The target was the IraD/Gp25-like domain-containing protein from Comamonadaceae.

Target sequence: MMNVKTGRRLDYSAHISQSITDILTTPIGSRLMRRGYGSFIPQLIDQPMTDANILRLQAATAQAIMKHEPRTRLTRAALAFDASGRAVMQIERKDRGQASTRRQNISIQPGAGT

Starting antibody Fv, numbered sequentially along each chain: VH: QVQLQQSDAELVKPGASVKISCKASGYTFTKYYMHWAKQKPEQGLEWIGYIDPKNGYAKYNEKFKGKATLTADKSSSTAYMQLNSLTSEDSAVYFCKRLDLGHWGQGTTLTVSS VL: DIQMTQSPASLSVSVGETVTITCRASENVFDFLAWYQQKQGKSPQLLVYAADELFDGVPSRFSGSGSGTQYSLKINSLQSEDFGSYYCQHYRNFRYTFGGGTRLEIK

Predicted complex (target, then binder):
């Protein structure tokens, strides 16, 4: 069944992915028109990577998505470095109106070494 | 161009301590975690821990807590691993590696012999 | 800790054969899984990361697959330079565990 709905789901999922990336990489308080928007991830990723901080990063991810992206629900999260040595949050999410979960990788560390 | 040059092989007595060095070149030392691994001749690899050279935070595999101490010297771009209270079970090749998975030191052979 | 069970422990094969090595994780590792080749007397060399991403410069006869807790490394048309040891490793949540290794011998 390929139709306008399928195409809309692809656009829908891509838009959710873009929104999640923006939410997780935006420091809370950094948007003048939306000071509550974003997450604590930019603050947390600069701290030592203790087991406690890894849990805080995962919790901050869940909390920020729950607060700012109602079209999806987080089901799983894991953190690692990618091949270039940057921190990546991998999530699994269930988008409203889709039958299966979707995986997304989000680079949560700034590019040119802040 | 990235190079990780480890110190020479060591022959030591049981009960002693040893400090193995890993000098980094060809990249910004503080931007990447430095990992250490152990390999016995007829056995596989074991992860020991890593150090964040930027802030000195080290995280250890539980098996190596109390055995290994990781440090880093930013001024010389050198990571160190000290092994304490050596026994014959510590005889192995020890590697440093950069977190990005692709860059390993050449290995340092430690022989603990009475 | 996440345990990594690698099989087989050793394997004797002829040049030109296709080889599959498997790695099972005790928990989901989110495709944060790497494969290494180690020649005797040398450091390990990265072959595959992220379960199925081929590292730069690695021949295309190597491929990784799998998800969740089950992963495989496949070597098509084995060549004489492919003998050595192979290790899987997870790197989920800044924790690291290697598999027990597979010794690949050329018959």
């Amino acid at each position: 069944m390929m139709n306008v709905k399928t195409g809309r789901r692809l656009d829908y999922s891509a838009h959710i992915s873009q929104s999640i990336t923006d939410i997780l990489t935006t420091p809370i308080g950094s948007r003048l028109m939306r000071r509550g928007y974003g997450s604590f991830i930019p603050q947390l990723i600069d701290q030592p990577m203790t087991d406690a901080n890894i849990l805080r990063l995962q919790a901050a991810t869940a909390q920020a998505i729950m607060k700012h992206e109602p079209r999806t629900r987080l089901t799983r999260a894991a953190l690692a470095f990618d091949a270039s040595g940057r921190a990546v949050m991998q999530i699994e999410r269930k988008d409203r109106g889709q039958a299966s979960t979707r995986r997304q990788n989000i680079s949560i560390q700034p590019g040119a070494g802040t | 161009q990235v190079q990780l040059q480890q110190s020479d092989a060591e022959l030591v007595k049981p009960g002693a301590s040893v400090k193995i060095s890993c000098k980094a070149s060809g990249y910004t030392f503080t931007k990447y975690y430095m990992h250490w691994a152990k390999q016995k001749p007829e056995q596989g690899l074991e992860w020991i821990g890593y150090i964040d050279p930027k802030n000195g935070y080290a995280k250890y595999n539980e098996k190596f807590k109390g055995k290994a101490t990781l440090t880093a010297d930013k001024s010389s771009s050198t990571a160190y691993m000290q092994l304490n209270s050596l026994t014959s079970e510590d005889s192995a090749v020890y590697f440093c590696k950069r977190l990005d998975l692709g860059h390993w030191g050449q290995g340092t052979t430690l022989t603990v012999s009475s | 800790d996440i345990q990594m069970t690698q099989s087989p422990a050793s394997l004797s094969v002829s040049v030109g054969e296709t080889v599959t090595i498997t790695c099972r994780a005790s928990e989901n590792v989110f495709d944060f899984l790497a494969w290494y080749q180690q020649k005797q007397g040398k450091s390990p060399q990265l072959l595959v990361y992220a379960a199925d991403e081929l590292f730069d410069g690695v021949p295309s006869r190597f491929s990784g697959s799998g998800s969740g807790t089950q992963y495989s490394l496949k070597i098509n048309s084995l060549q004489s330079e492919d003998f050595g040891s192979y290790y899987c490793q997870h790197y989920r949540n800044f924790r690291y565990t290697f598999g027990g290794g597979t010794r690949l011998e050329i018959k």

All structures and binding outcomes here were computed, not measured.

## Mutant 1

We begin with VH Tyr57Thr and VL Asp31Asn, together a far poorer predicted binder. In CDR-H2, Tyr57 had covered the target loop Pro48, Met49 and Thr50, while Asp31 in CDR-L1 formed a salt bridge with target Arg103. The mutant could not be placed reliably. Losing the ring, the charge or both may have been responsible.

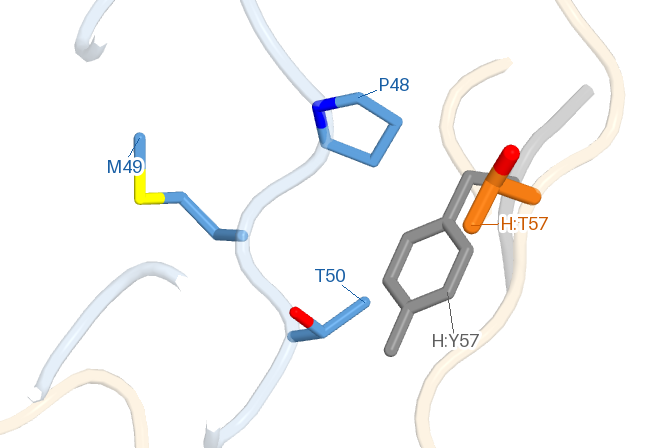
VH Tyr57Thr by Pro48, Met49 and Thr50, with the old side chain gray, the new orange and the target blue. In every panel, a dashed line is a polar contact in that particular model; the discussion ignores those that don't recur across predictions.

## Mutant 2

VH Tyr50Leu with VL Phe32Tyr was expected to hurt badly. VH Tyr50 had hydrogen-bonded to the backbone of target Met49, which leucine's side chain cannot do. VL Phe32 had rested against target Ala78, Leu79, Ala80 and Gln90, where an added hydroxyl might fit poorly. No dependable complex emerged, and the starting design remained the incumbent.

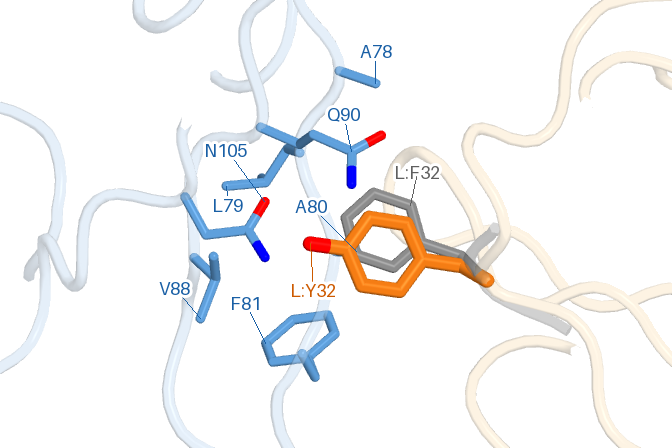
VL Phe32Tyr near target Ala78, Leu79, Ala80 and Gln90.

## Mutant 3

VL Glu53Lys and VL Arg92Asn gave a better predicted binder, the new incumbent. Position 53, in CDR-L2, made no consistent contact before or after. In CDR-L3, Arg92 had leaned on target Ala78, whereas asparagine only grazed Ala78 and Leu79. These contacts did not explain the gain.

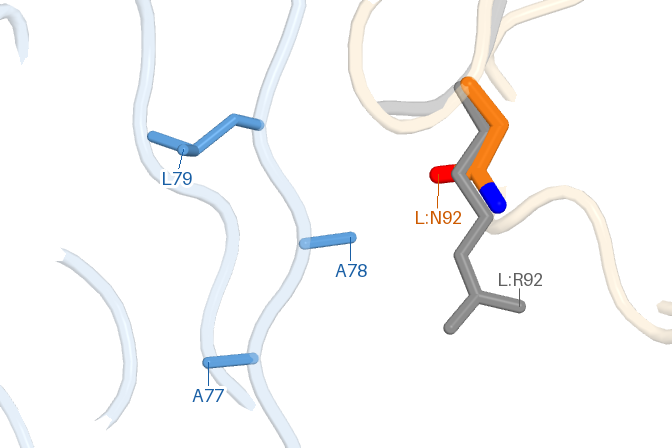
VL Arg92Asn beside target Ala78 and Leu79.

## Mutant 4

VH Leu101Ile, in CDR-H3, was expected to hurt. Both isomers merely brushed target Ala83, so the contacts offered no explanation. Perhaps isoleucine, branching closer to the backbone, suited the antibody loop less well.

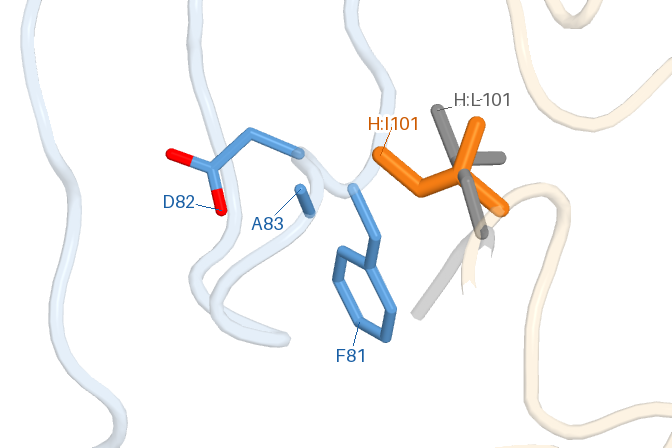
VH Leu101Ile near target Ala83.

## Mutant 5

With VL Tyr91Asn, we had a much poorer predicted binder. This CDR-L3 tyrosine had lain against Ala80 on a target strand, and its replacement left the binding orientation uncertain. An exposed alanine offers a small nonpolar surface, which a broad ring presumably covered better than a short amide could.

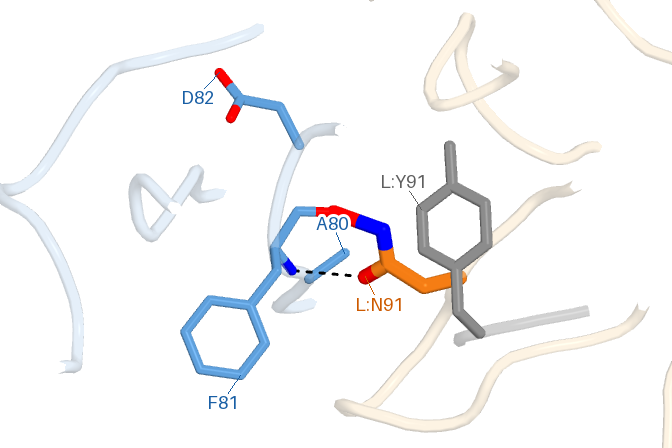
VL Tyr91Asn by target Ala80 and Phe81.

## Mutant 6

Combining VH Tyr33Trp with VL Asn92Tyr was expected to help, and both edits entered the incumbent. In CDR-H1, Tyr33 had contacted target Met49; the larger tryptophan reached Phe81 too. VL Tyr92 settled onto target Ala78, which asparagine had only skimmed. Nearby, VL Phe30 traded Ala78 for target Arg103, and VL Phe32 left Ala78 and Leu79. Better hydrophobic coverage plausibly contributed, though neither edit was tested alone.

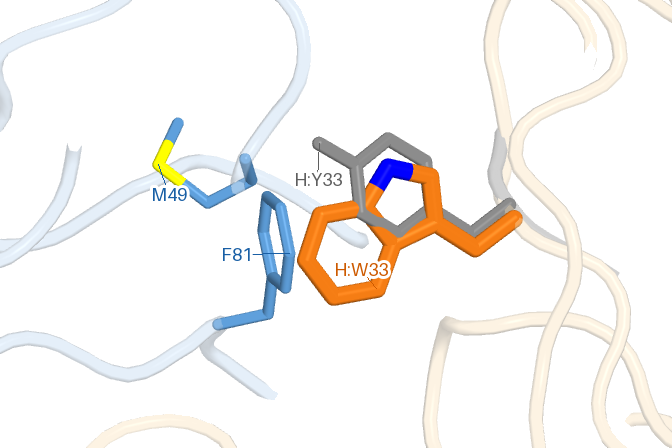
VH Tyr33Trp with target Met49 and Phe81.

## Mutant 7

VH Tyr57Phe left predicted binding about the same, so tyrosine stayed. Phenylalanine covered target Pro48, Met49 and Thr50 just as before. That suggested the ring did the work here and the hydroxyl was dispensable.

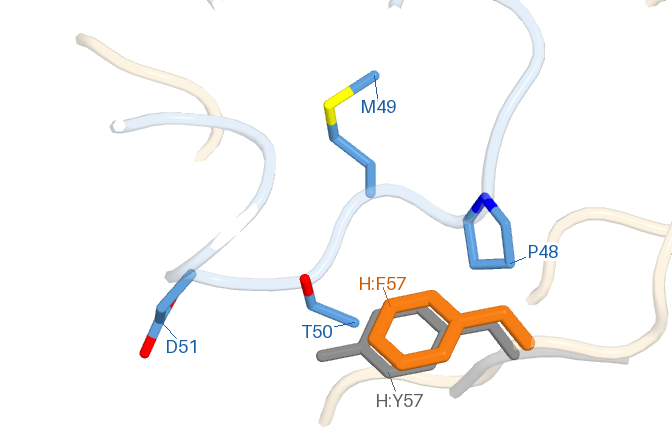
VH Tyr57Phe alongside target Pro48, Met49 and Thr50.

## Mutant 8

VL Tyr91Pro was expected to hurt severely. It removed the aromatic ring from target Ala80, and no credible arrangement of the complex was found. Proline may also have distorted CDR-L3, but since asparagine fared similarly, the missing aromatic surface was the simpler explanation.

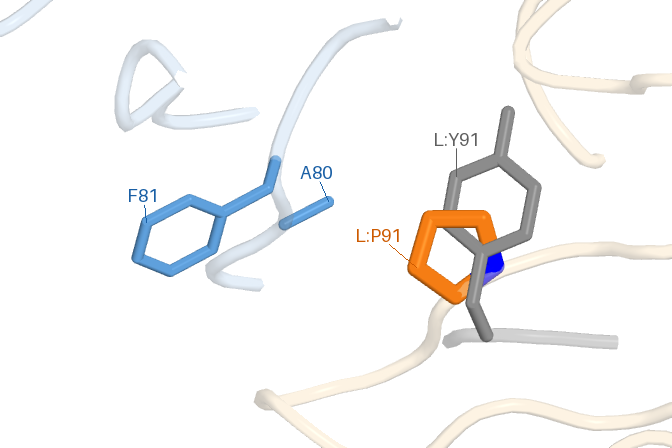
VL Tyr91Pro near target Ala80 and Phe81.

## Mutant 9

For VL Tyr49Leu, a framework edit, the predicted effect was roughly neutral, and the incumbent stood. Tyrosine and leucine both nestled against Ala83 in a target loop. Apparently an aliphatic side chain could serve this small contact as well as a ring.

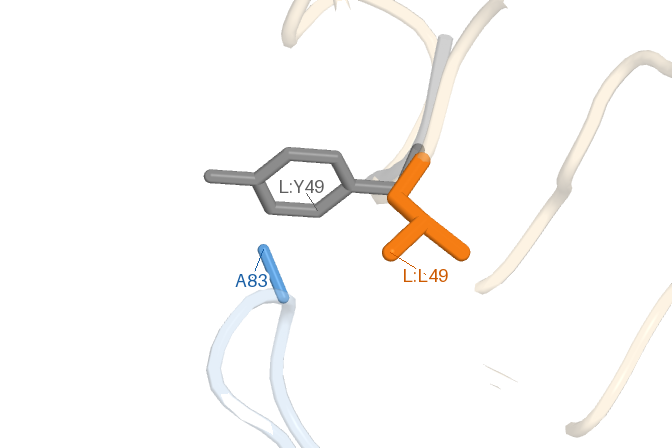
VL Tyr49Leu beside target Ala83.

## Mutant 10

VH Trp33Met together with VL Phe32Thr made a poorer predicted binder. Where tryptophan had spanned target Met49 and Phe81, methionine only grazed Met49. Threonine likewise kept just a faint touch on target Ala80 and Gln90. Other contacts disappeared too: VH Leu101 with Ala83, VL Phe30 with Arg103, and VL Phe94 with Ala80. Removing both rings probably loosened the fit, in shares we could not separate.

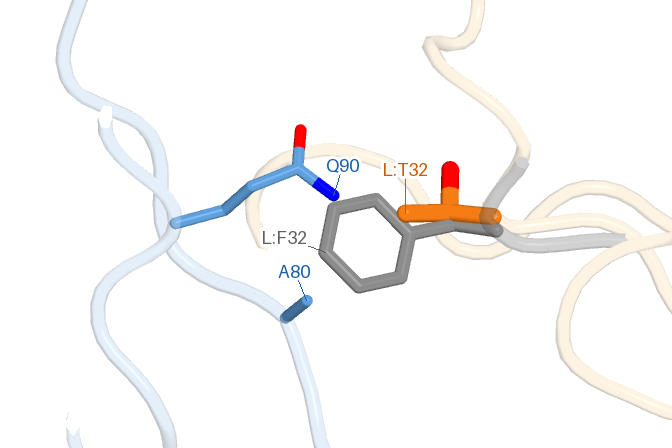
VL Phe32Thr by target Ala80 and Gln90.

## Mutant 11

VL Phe94Glu was expected to hurt greatly. This CDR-L3 phenylalanine had occupied a hydrophobic patch formed by target Met49, Ile54, Leu79, Ala80 and Phe81. The mutant yielded no trustworthy placement. Burying a carboxylate among those residues would likely be costly, especially with target Asp51 nearby.

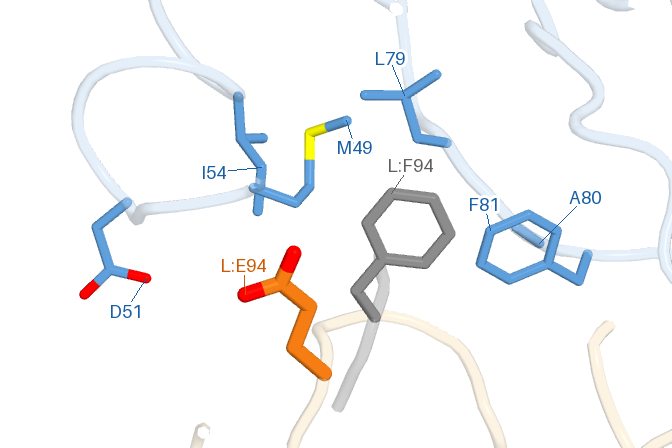
VL Phe94Glu, overlaid on the incumbent's pose, among target Met49, Asp51, Ile54, Leu79, Ala80 and Phe81.

## Mutant 12

Pairing VH Leu99Tyr with VL Tyr92Leu produced a far poorer predicted binder. In CDR-H3, tyrosine retained leucine's contact with target Phe81 and added Gly85, including a hydrogen bond to its backbone. But VL Leu92 scarcely reached target Ala78 and Leu79, and VL Phe30 lost both its backbone hydrogen bond to target Gln90 and its packing on Arg103. The VL losses may have outweighed the new bond, or the bulky VH ring may itself have shifted the fit.

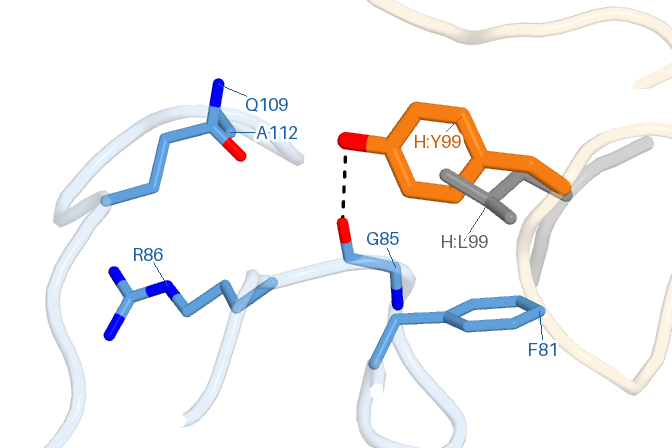
VH Leu99Tyr near target Phe81 and Gly85.

## Mutant 13

The double edit VH Tyr32Asn and VH Tyr57Asn was expected to hurt. In CDR-H1, Tyr32 had rested on target Gly85, while asparagine found no lasting partner. Asn57 kept target Pro48 but gave up Met49 and Thr50. VH Asn55 also slipped off Pro48, and VL Phe30 off Arg103. The short amides seemed unable to cover what the rings had.

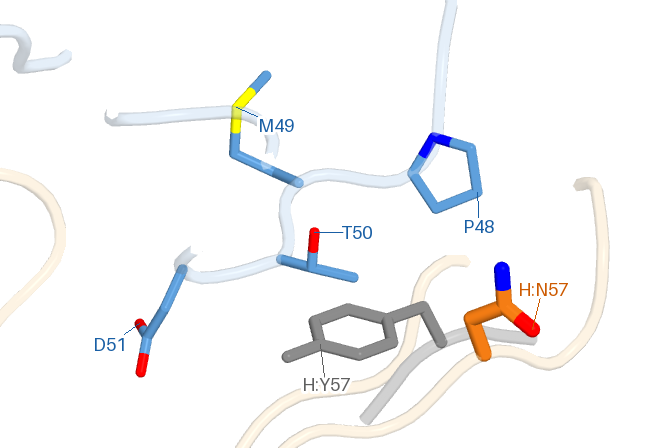
VH Tyr57Asn alongside target Pro48, Met49 and Thr50.

## Mutant 14

VH Lys54Arg plus VH Tyr57Gln, both in CDR-H2, gave a much poorer predicted binder. Arginine preserved lysine's salt bridge with target Asp46, but glutamine held only Pro48, releasing Met49 and Thr50. Again VH Asn55 lost Pro48 and VL Phe30 lost Arg103. The missing ring was the likelier cause, although arginine was never tested separately.

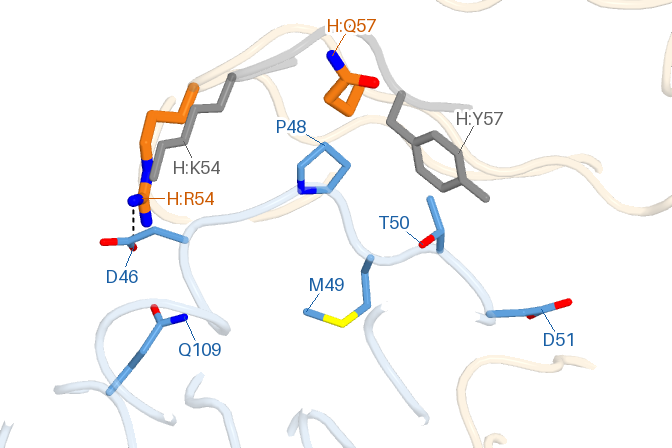
VH Tyr57Gln and VH Lys54Arg near target Asp46, Pro48, Met49 and Thr50.

## Mutant 15

VH Leu99Arg was expected to help, and it joined the incumbent. Arginine kept leucine's packing on target Phe81, extended to Gly85 and hydrogen-bonded to that residue's backbone. Its long, flexible stem and polar tip probably suited a nonpolar surface bordered by accessible backbone. Tyrosine had made the same contacts in mutant 12, but alongside a VL edit, so we could not compare the two directly.

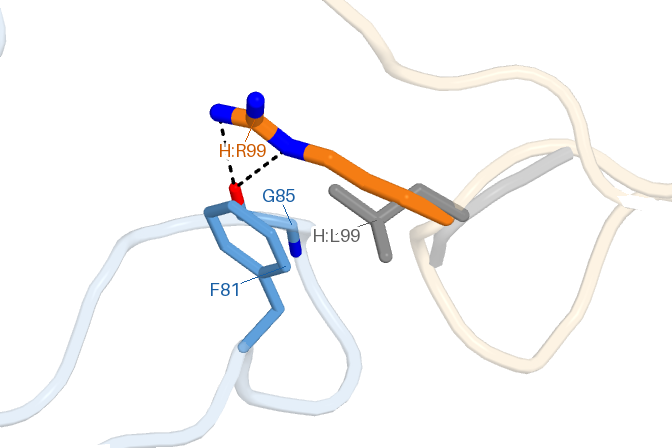
VH Leu99Arg with target Phe81 and Gly85.

## What the target wants

Mutant 15 was the best overall and a far better predicted binder than the start, with a confidently modelled interface. It carried VH Tyr33Trp, VH Leu99Arg, VL Glu53Lys and VL Arg92Tyr, the last by way of asparagine.

Final design: VH: QVQLQQSDAELVKPGASVKISCKASGYTFTKYWMHWAKQKPEQGLEWIGYIDPKNGYAKYNEKFKGKATLTADKSSSTAYMQLNSLTSEDSAVYFCKRRDLGHWGQGTTLTVSS VL: DIQMTQSPASLSVSVGETVTITCRASENVFDFLAWYQQKQGKSPQLLVYAADKLFDGVPSRFSGSGSGTQYSLKINSLQSEDFGSYYCQHYYNFRYTFGGGTRLEIK

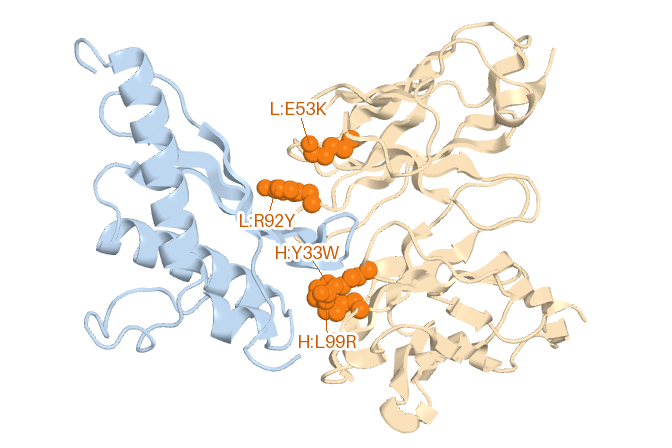
The whole final complex, with the target pale blue, the binder pale orange and side chains differing from the start as orange spheres.

So what did the predictions favor? Above all, aromatic cover for the target's nonpolar surface. Single edits supported VL Phe94 in the patch around Met49, Ile54 and Phe81, and VL Tyr91 over Ala80. Paired edits pointed, less firmly, to VH Trp33 across Met49 and Phe81, VL Tyr92 on Ala78, VL Phe32 on Ala80 and Gln90, and a ring at VH 57 along Pro48 to Thr50. Tyrosine or phenylalanine served at VH 57, and tyrosine or leucine at VL 49.

Around that core, the predictions favored arginine at VH 99, reaching past Phe81 to the Gly85 backbone. The final model also retained hydrogen bonds from VH Tyr50 and VL Asn93 to the backbones of target Met49 and Leu79. Its salt bridges joined VH Lys54 to target Asp46, VH Lys59 and VL Arg95 to Asp51, and VL Asp31 to Arg103, though none was tested in isolation.

The predictions argued against putting an acid in the hydrophobic patch, replacing the central rings with small or polar side chains, and swapping VH Leu101 for isoleucine.